# Side-chain changes in a minibinder against a Bartonella EVE domain protein

The starting design is an 86-residue minibinder directed at an EVE domain-containing protein from Bartonella.

Target sequence: MKHWAAVILRAYARLAAEFGFLQVCHGKATSLRQTSKGDEVFIYCPRNEMGTGQNLQTIEFQCVFTGNHIYQVEQAPHFLPFRKGVIFKKQE

Starting binder sequence: DDDYGVLVSFDELVKEAEKLLEQLDKKPSSKIVSRLIAELTILYKMGKMIDKERDKKVRKLIDKFREIAEKKGIDISEFKEFIKKQ

Folding the sequences together gives this model.
Amino acid sequence: MKHWAAVILRAYARLAAEFGFLQVCHGKATSLRQTSKGDEVFIYCPRNEMGTGQNLQTIEFQCVFTGNHIYQVEQAPHFLPFRKGVIFKKQE
Amino acid sequence: DDDYGVLVSFDELVKEAEKLLEQLDKKPSSKIVSRLIAELTILYKMGKMIDKERDKKVRKLIDKFREIAEKKGIDISEFKEFIKKQ
């Protein structure tokens, strides 16, 4: 089991938590291929949103990869990012 | 597309921090200081959540950063206060 840091905006992390996936590195698969089922991810949110950011400097979320399957979606015309399924840990 | 950031392992972050510390020790740089603060903040929080061995490794990196900053006259007071509050 490996431990990962994902550095993403809080707004995007909340979407990921809602839909149970992780998308990183502008939708590329390279880093996702290095992960395995059961690997733990610590999501660090440096800012709330692009360009308007309040510096948060906190690990807001934790998730675990639920499998090894990498799938691709059409998020927008000409943007077909790769995603990997995760389950988010409950916040206390 | 532009805010989906990096996915990096704990071990890779440690290696990057070690590289940045070596570079900072050779030549002061505000860019390197900023990167070290960000990466060590992440590592500090992660290490405490993973296990004692990783927590100890990160504390050694932070001690080295403090040592180099003091030697080079770099003010990292804000970072030190942040770690102290944790």

The binder's strand, around residues 5 to 9, pairs with the target through backbone hydrogen bonds to Ala5, Val7 and Cys25, and binder Leu7 rests against target Trp4, Ala6, Val24 and Ser31. The binder's second helix covers a neighbouring patch that includes target His3, Phe42, Tyr44 and Ile59.

All structures and effects described here come from computational prediction, not measurement. Each variant is compared with the parent, the best design up to that point. Changes are always in the binder, and target residues are labelled as such.

## 1. Lys45 to Gln

Lys45, on the second helix, lies against target Ile59. With Gln in its place, predicted binding is improved, and this variant becomes the parent. Gln45 hydrogen-bonds to the backbone of target Gln57 and Ile59 and touches Thr58 and Ile59. Its amide can both donate and accept hydrogen bonds, which probably suits this exposed backbone better than a lysine does.

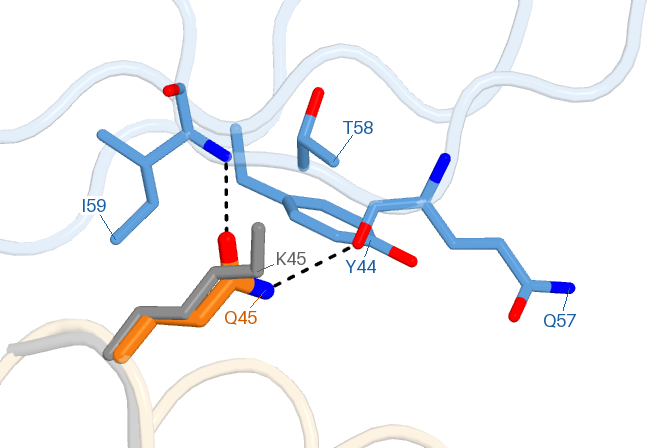
Lys45 to Gln beside target Gln57, Thr58 and Ile59, with the old side chain gray, the new one orange and target residues blue. Only one of the repeated predictions is pictured each time, with dashes for its possible hydrogen bonds; the text counts only contacts that most of the models share.

## 2. Tyr4 to Phe

In this parent, Tyr4, in the loop before the strand, leans on target Leu9. Removing its hydroxyl leaves predicted binding unchanged, so the parent stays. Phe4 instead meets target Ile8, Tyr12, Phe21 and Gln23 and makes a backbone bond to Cys25, apparently an equivalent arrangement.

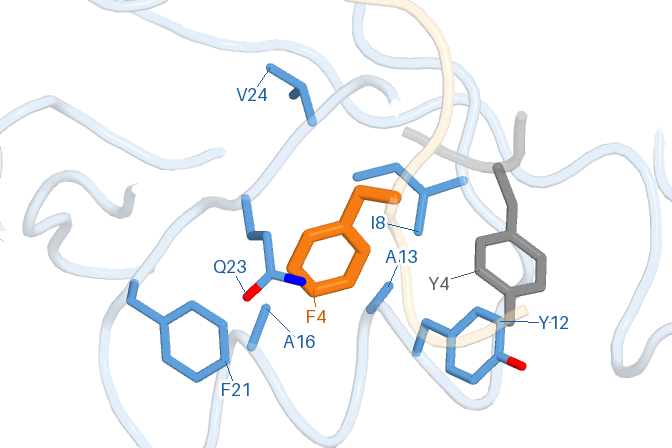
Tyr4 to Phe near target Ile8, Tyr12, Phe21 and Gln23, with the old binder overlaid on the new pose.

## 3. Gly5 to Trp, Gln45 to Thr

Gly5 makes backbone bonds to target Val7 and Cys25, while Gln45 holds the backbone of target Gln57 and Ile59. The modelled interface deteriorates, and both changes are dropped. Trp5 reaches target Ile8, Tyr12, Gln23 and Val24 but loses the Val7 bond. The shorter Thr45 bonds to target Tyr44 instead of the backbone. Either loss could be responsible.

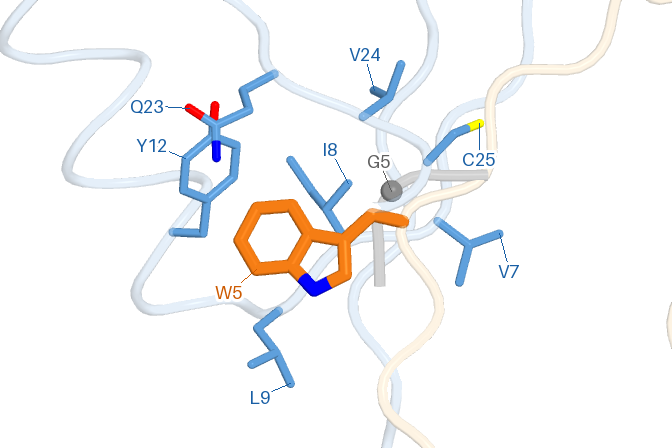
Gly5 to Trp among target Val7, Ile8, Tyr12, Gln23 and Val24.

## 4. Val8 to Asp, Phe10 to Leu

Val8, in the strand, and Phe10, on the first helix, bond through their backbones to target Ala5 and His3, respectively. The variant comes out level with the parent in the prediction and is not kept. Both bonds persist and Leu10 touches target His3, suggesting that the backbone does most of the work here.

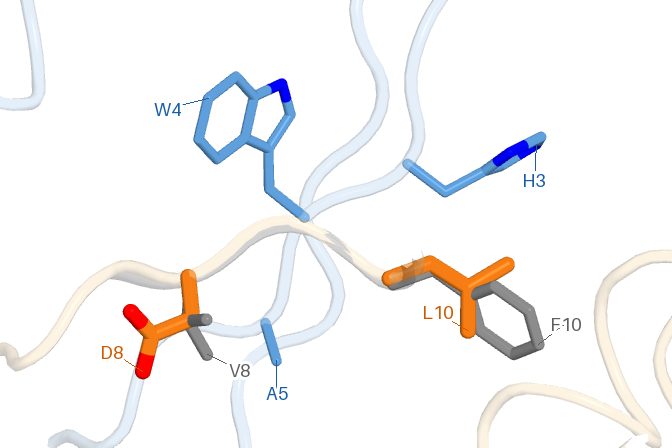
Val8 to Asp and Phe10 to Leu beside target His3, Trp4 and Ala5.

## 5. Asp1 to Leu

Asp1, at the binder's tip, only grazes target His26. Predicted binding holds steady with Leu, and the parent remains. Leu1 settles against target Val7, but a chain end may be too mobile to profit from this.

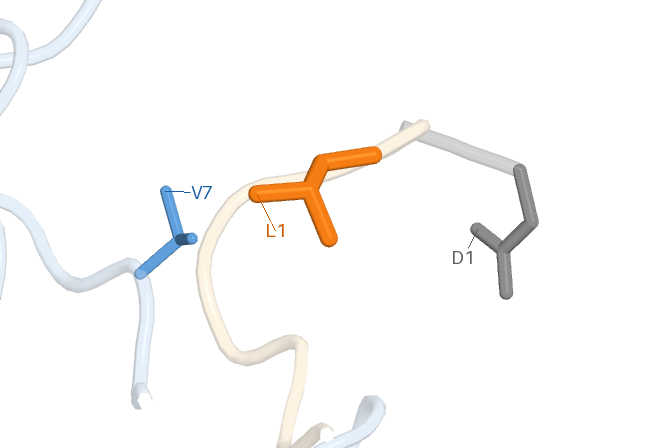
Asp1 to Leu near target Val7, with the old binder overlaid on the new pose.

## 6. Asp3 to Tyr, Val6 to Tyr

Loop residue Asp3 has no consistent partner in this parent, and Val6, in the strand, touches and backbone-bonds to target Val7. The modelled interface is about as good as before, so neither change is retained. Tyr3 contacts target Leu9, while Tyr6 reproduces the valine's interactions.

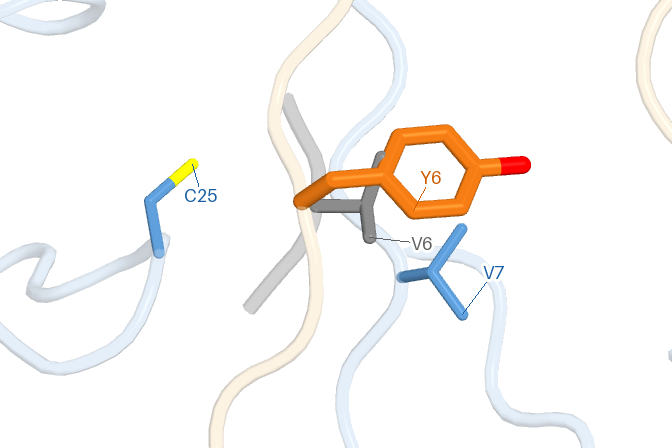
Val6 to Tyr beside target Val7 and Cys25.

## 7. Tyr4 to Phe, Val8 to Met

Tyr4 rests on target Leu9, and Val8 pairs with the backbone of target Ala5. Predicted binding is again unchanged, and the parent stands. Phe4 moves to target Ile8 and Tyr12, with a backbone bond to His26. Met8 preserves the strand pairing, as Asp8 does in variant 4.

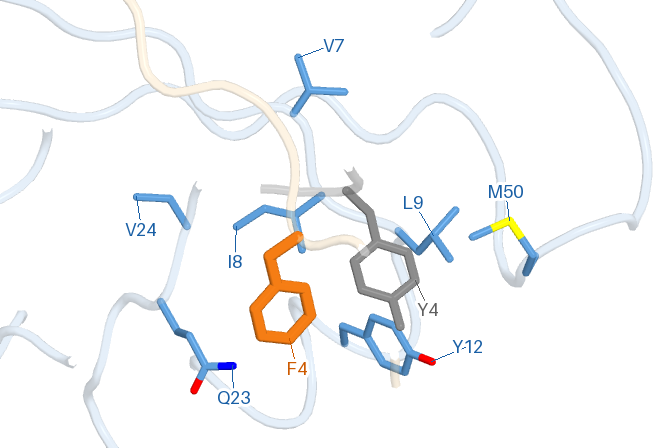
Tyr4 to Phe near target Ile8, Leu9 and Tyr12.

## 8. Phe10 to Gln, Ile42 to Phe

Phe10 bonds to the backbone of target His3, and Ile42, on the second helix, sits against target Tyr44. This pair is predicted to weaken binding greatly and is discarded. Gln10 keeps the backbone bond. Phe42 touches target Ala5 as well as Tyr44, while binder Leu7 loses target Ala6. The larger ring may crowd the strand, although neither change is tested alone.

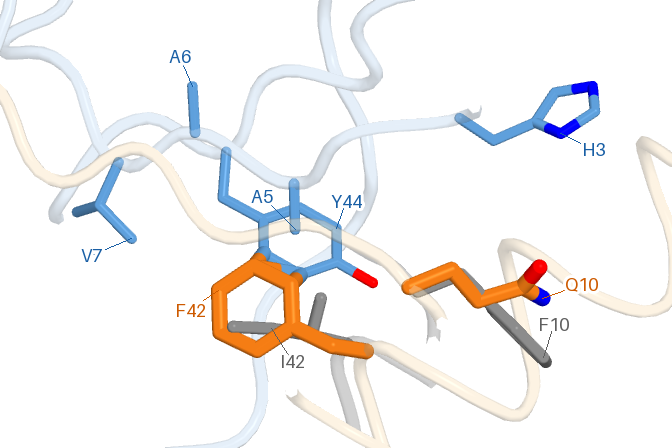
Ile42 to Phe and Phe10 to Gln near target His3, Ala5, Ala6 and Tyr44.

## 9. Gln45 to Ser, Arg54 to Pro

Gln45 bonds to the backbone of target Gln57 and Ile59, whereas Arg54, on the third helix, just brushes target His3. The variant comes out behind in the prediction and is set aside. Ser45 touches target Ile59 but makes neither bond, echoing Thr45. Pro54 has no stable contact and could also disturb its helix, so the cause is uncertain.

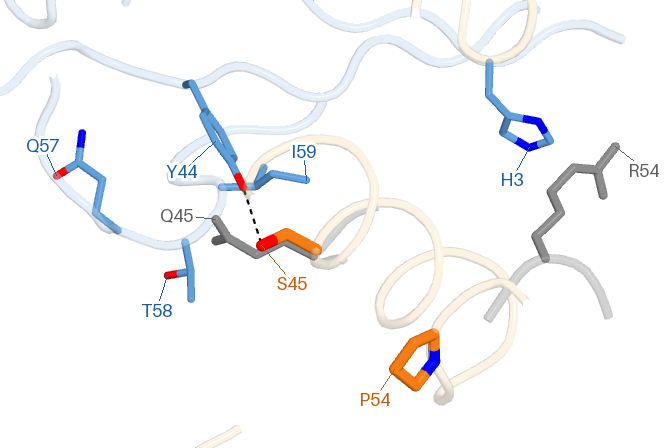
Gln45 to Ser and Arg54 to Pro with target His3, Gln57, Thr58 and Ile59.

## 10. Met46 to Asp

Met46, on the second helix, nestles among target His3, Trp4, Ala5 and Phe42. Introducing a charge leaves predicted binding about the same, and the parent is retained. Asp46 gives up the first three but still touches target Phe42 and hydrogen-bonds to Tyr44. The new polar interaction may offset the lost packing.

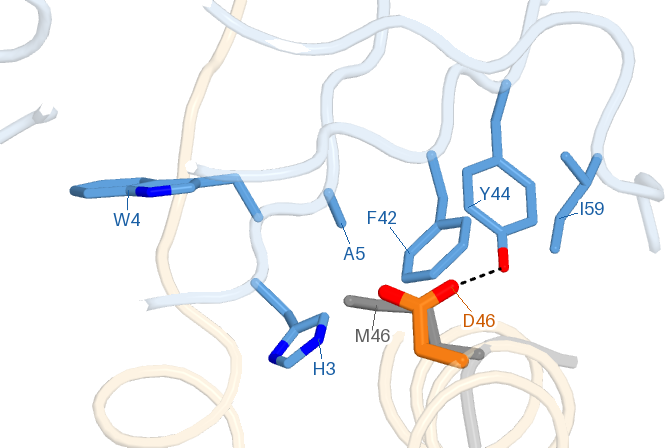
Met46 to Asp among target His3, Trp4, Ala5, Phe42 and Tyr44.

## 11. Arg54 to Tyr

Arg54 makes only glancing contact with target His3. Tyr has no appreciable effect on predicted binding and is not adopted. Its ring does lie against target His3, but this peripheral contact seems to add little.

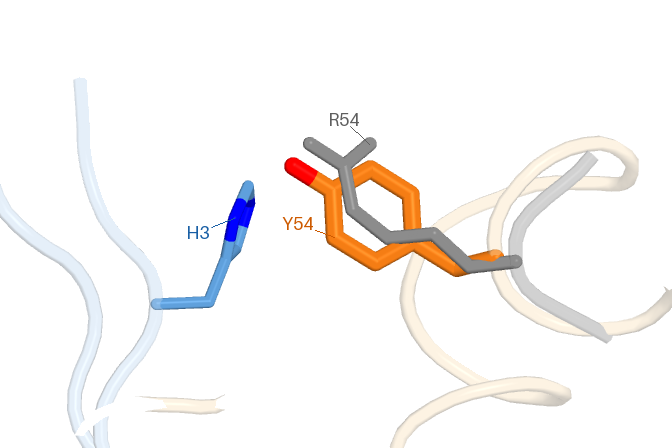
Arg54 to Tyr beside target His3.

## 12. Phe10 to Tyr

Phe10 is linked to target His3 by a backbone bond. The variant ties with the parent in the prediction and is left behind. Tyr10 keeps that bond, and its hydroxyl finds no target partner.

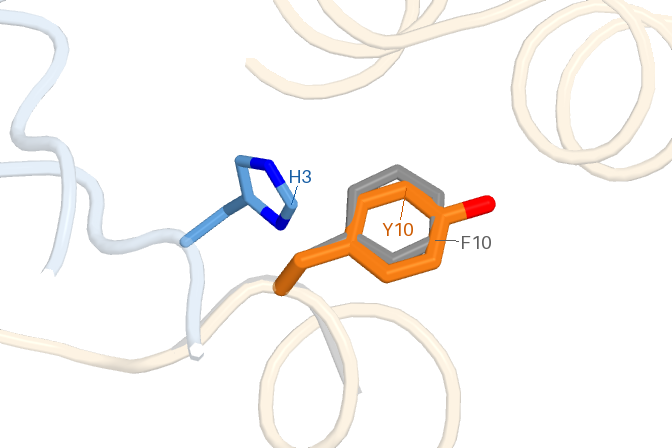
Phe10 to Tyr beside target His3.

## 13. Gly5 to Asp, Val6 to Tyr

Gly5 pairs with the backbone of target Val7 and Cys25, and Val6 touches and bonds to target Val7. The modelled interface improves, making this variant the new parent. Asp5 keeps the pairing, contacts target Val24 and Cys25, and adds hydrogen bonds to the backbone of target Cys25 and His26. A short carboxylate is well suited to accepting bonds from backbone NH groups in a loop. Tyr6 interacts as the valine did and brings no gain in variant 6, so Asp5 is the likelier contributor, though it is not isolated.

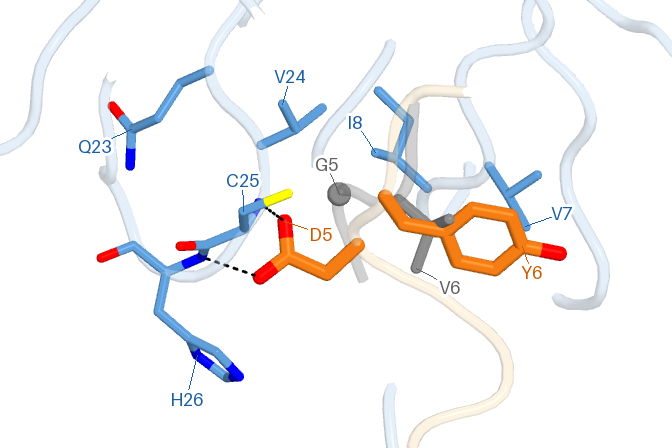
Gly5 to Asp and Val6 to Tyr beside target Val7, Val24, Cys25 and His26.

## 14. Ser9 to Thr

Ser9, at the end of the strand, lies against target Trp4. Predicted binding is unchanged with Thr, so Ser stays. Thr9 makes the same contact, and its extra methyl gains no further partner.

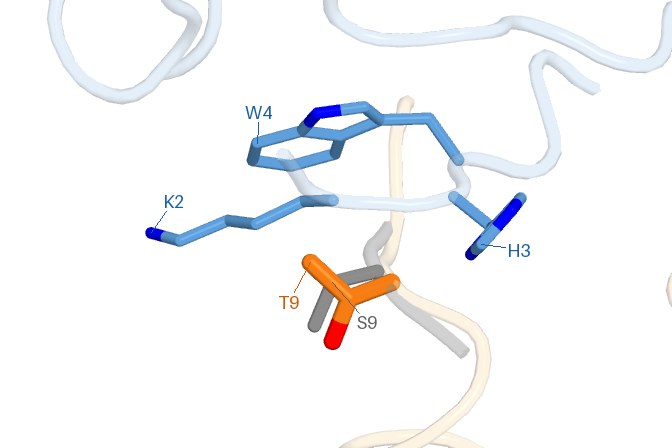
Ser9 to Thr beside target Trp4.

## 15. Asp3 to Pro

In the current parent, Asp3 forms a salt bridge with target Arg47. Pro reduces predicted binding and is rejected. It contacts target Leu9, Tyr12 and Met50 and bonds to the Leu9 backbone, but the salt bridge disappears and binder Tyr4 leaves target Val7 and Leu9. These losses probably explain the result, since replacing Asp3 is tolerated in variant 6, whose parent lacks the bridge.

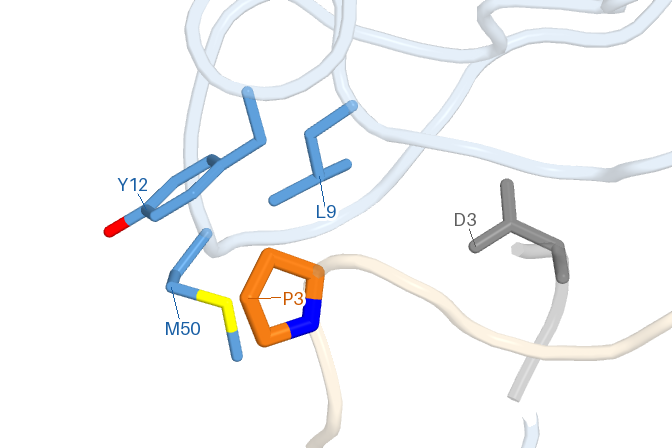
Asp3 to Pro near target Leu9, Tyr12 and Met50, with the old binder overlaid on the new pose.

## 16. Arg54 to Glu

Arg54 still only skims target His3. Reversing its charge neither helps nor harms the modelled interface, and the parent stays. Glu54 has no lasting target contact, consistent with a position at the margin.

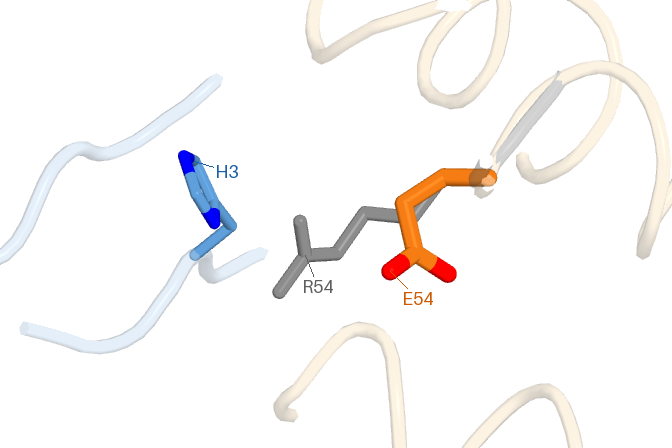
Arg54 to Glu near target His3.

## 17. Phe10 to Leu, Glu12 to Gln

On the first helix, Phe10 now touches target His3 as well as bonding to it, and Glu12 grazes target Trp4. Predicted binding stays level, so neither change is carried forward. Leu10 maintains both interactions, while Gln12 makes no regular target contact.

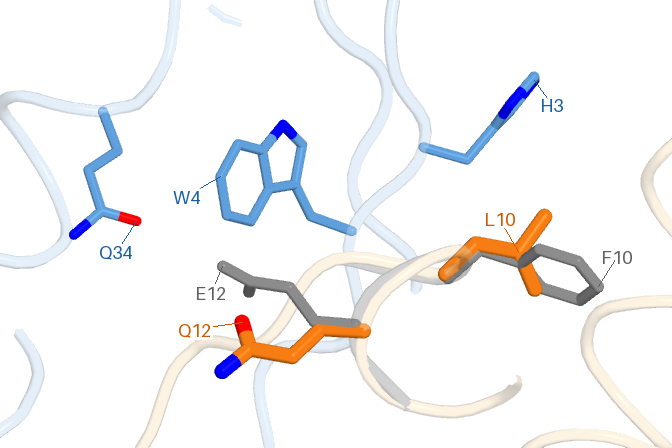
Phe10 to Leu and Glu12 to Gln near target His3 and Trp4.

## 18. Phe10 to Gly, Met46 to Ile

Phe10 and Met46 both touch target His3, and Met46 also meets target Trp4, Ala5 and Phe42. The variant comes out far behind in the prediction and is dropped. Gly10 retains only its backbone bond, and Ile46 only target Ala5 and Phe42. Because Asp46 also loses target His3 and Trp4 without penalty, that loss alone seems insufficient. Removing both side-chain contacts with target His3, or loosening the first helix with glycine, may matter more.

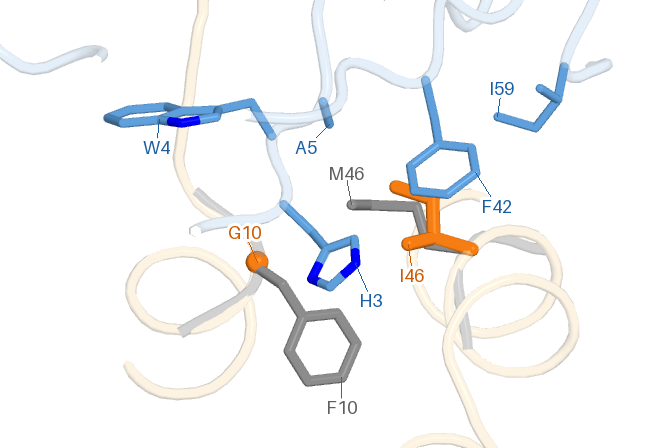
Met46 to Ile and Phe10 to Gly among target His3, Trp4, Ala5 and Phe42.

## Final design

Variant 13 is the best overall, carrying Gly5 to Asp, Val6 to Tyr and Lys45 to Gln. Its predicted binding is much improved over the start, and its interface is modelled with confidence.

Final binder sequence: DDDYDYLVSFDELVKEAEKLLEQLDKKPSSKIVSRLIAELTILYQMGKMIDKERDKKVRKLIDKFREIAEKKGIDISEFKEFIKKQ

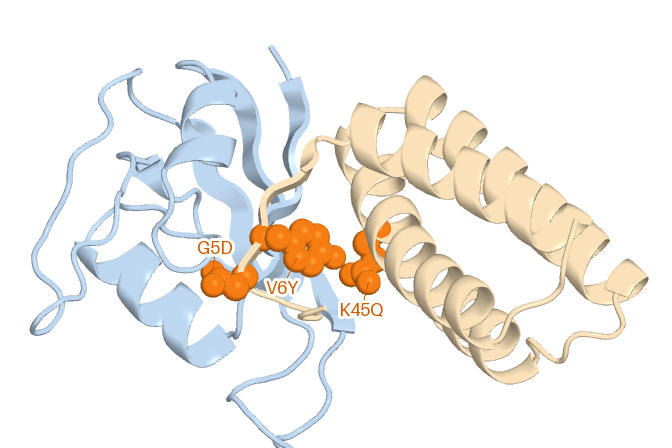
The final complex, with the target pale blue, the binder pale orange and the side chains that differ from the start as orange spheres.

## What the predictions favor

The predictions favor a strand paired with target Ala5, Val7 and Cys25, beside a helix covering target Phe42 and Tyr44. Both gains coincide with polar side chains reaching the target's backbone: Gln45 at target Gln57 and Ile59, and Asp5, introduced with Tyr6, at target Cys25 and His26. In the final design, an acidic residue at position 3 is also favored, facing target Arg47.

Binder Leu7, Ile42, Met46, Met49 and Ile50 supply nonpolar packing, although Leu7, Met49 and Ile50 are never varied and position 46 tolerates Asp. Position 10 accepts Phe, Tyr or Leu, position 8 accepts Asp or Met, and position 54 accepts Tyr or Glu.

Pro3 is disfavored on its own. Trp5, short side chains at 45, Gly or Gln at 10, Phe42, Ile46 and Pro54 warrant caution, but each appears only in a paired change. Extra nonpolar contact at the edges brings no predicted gain.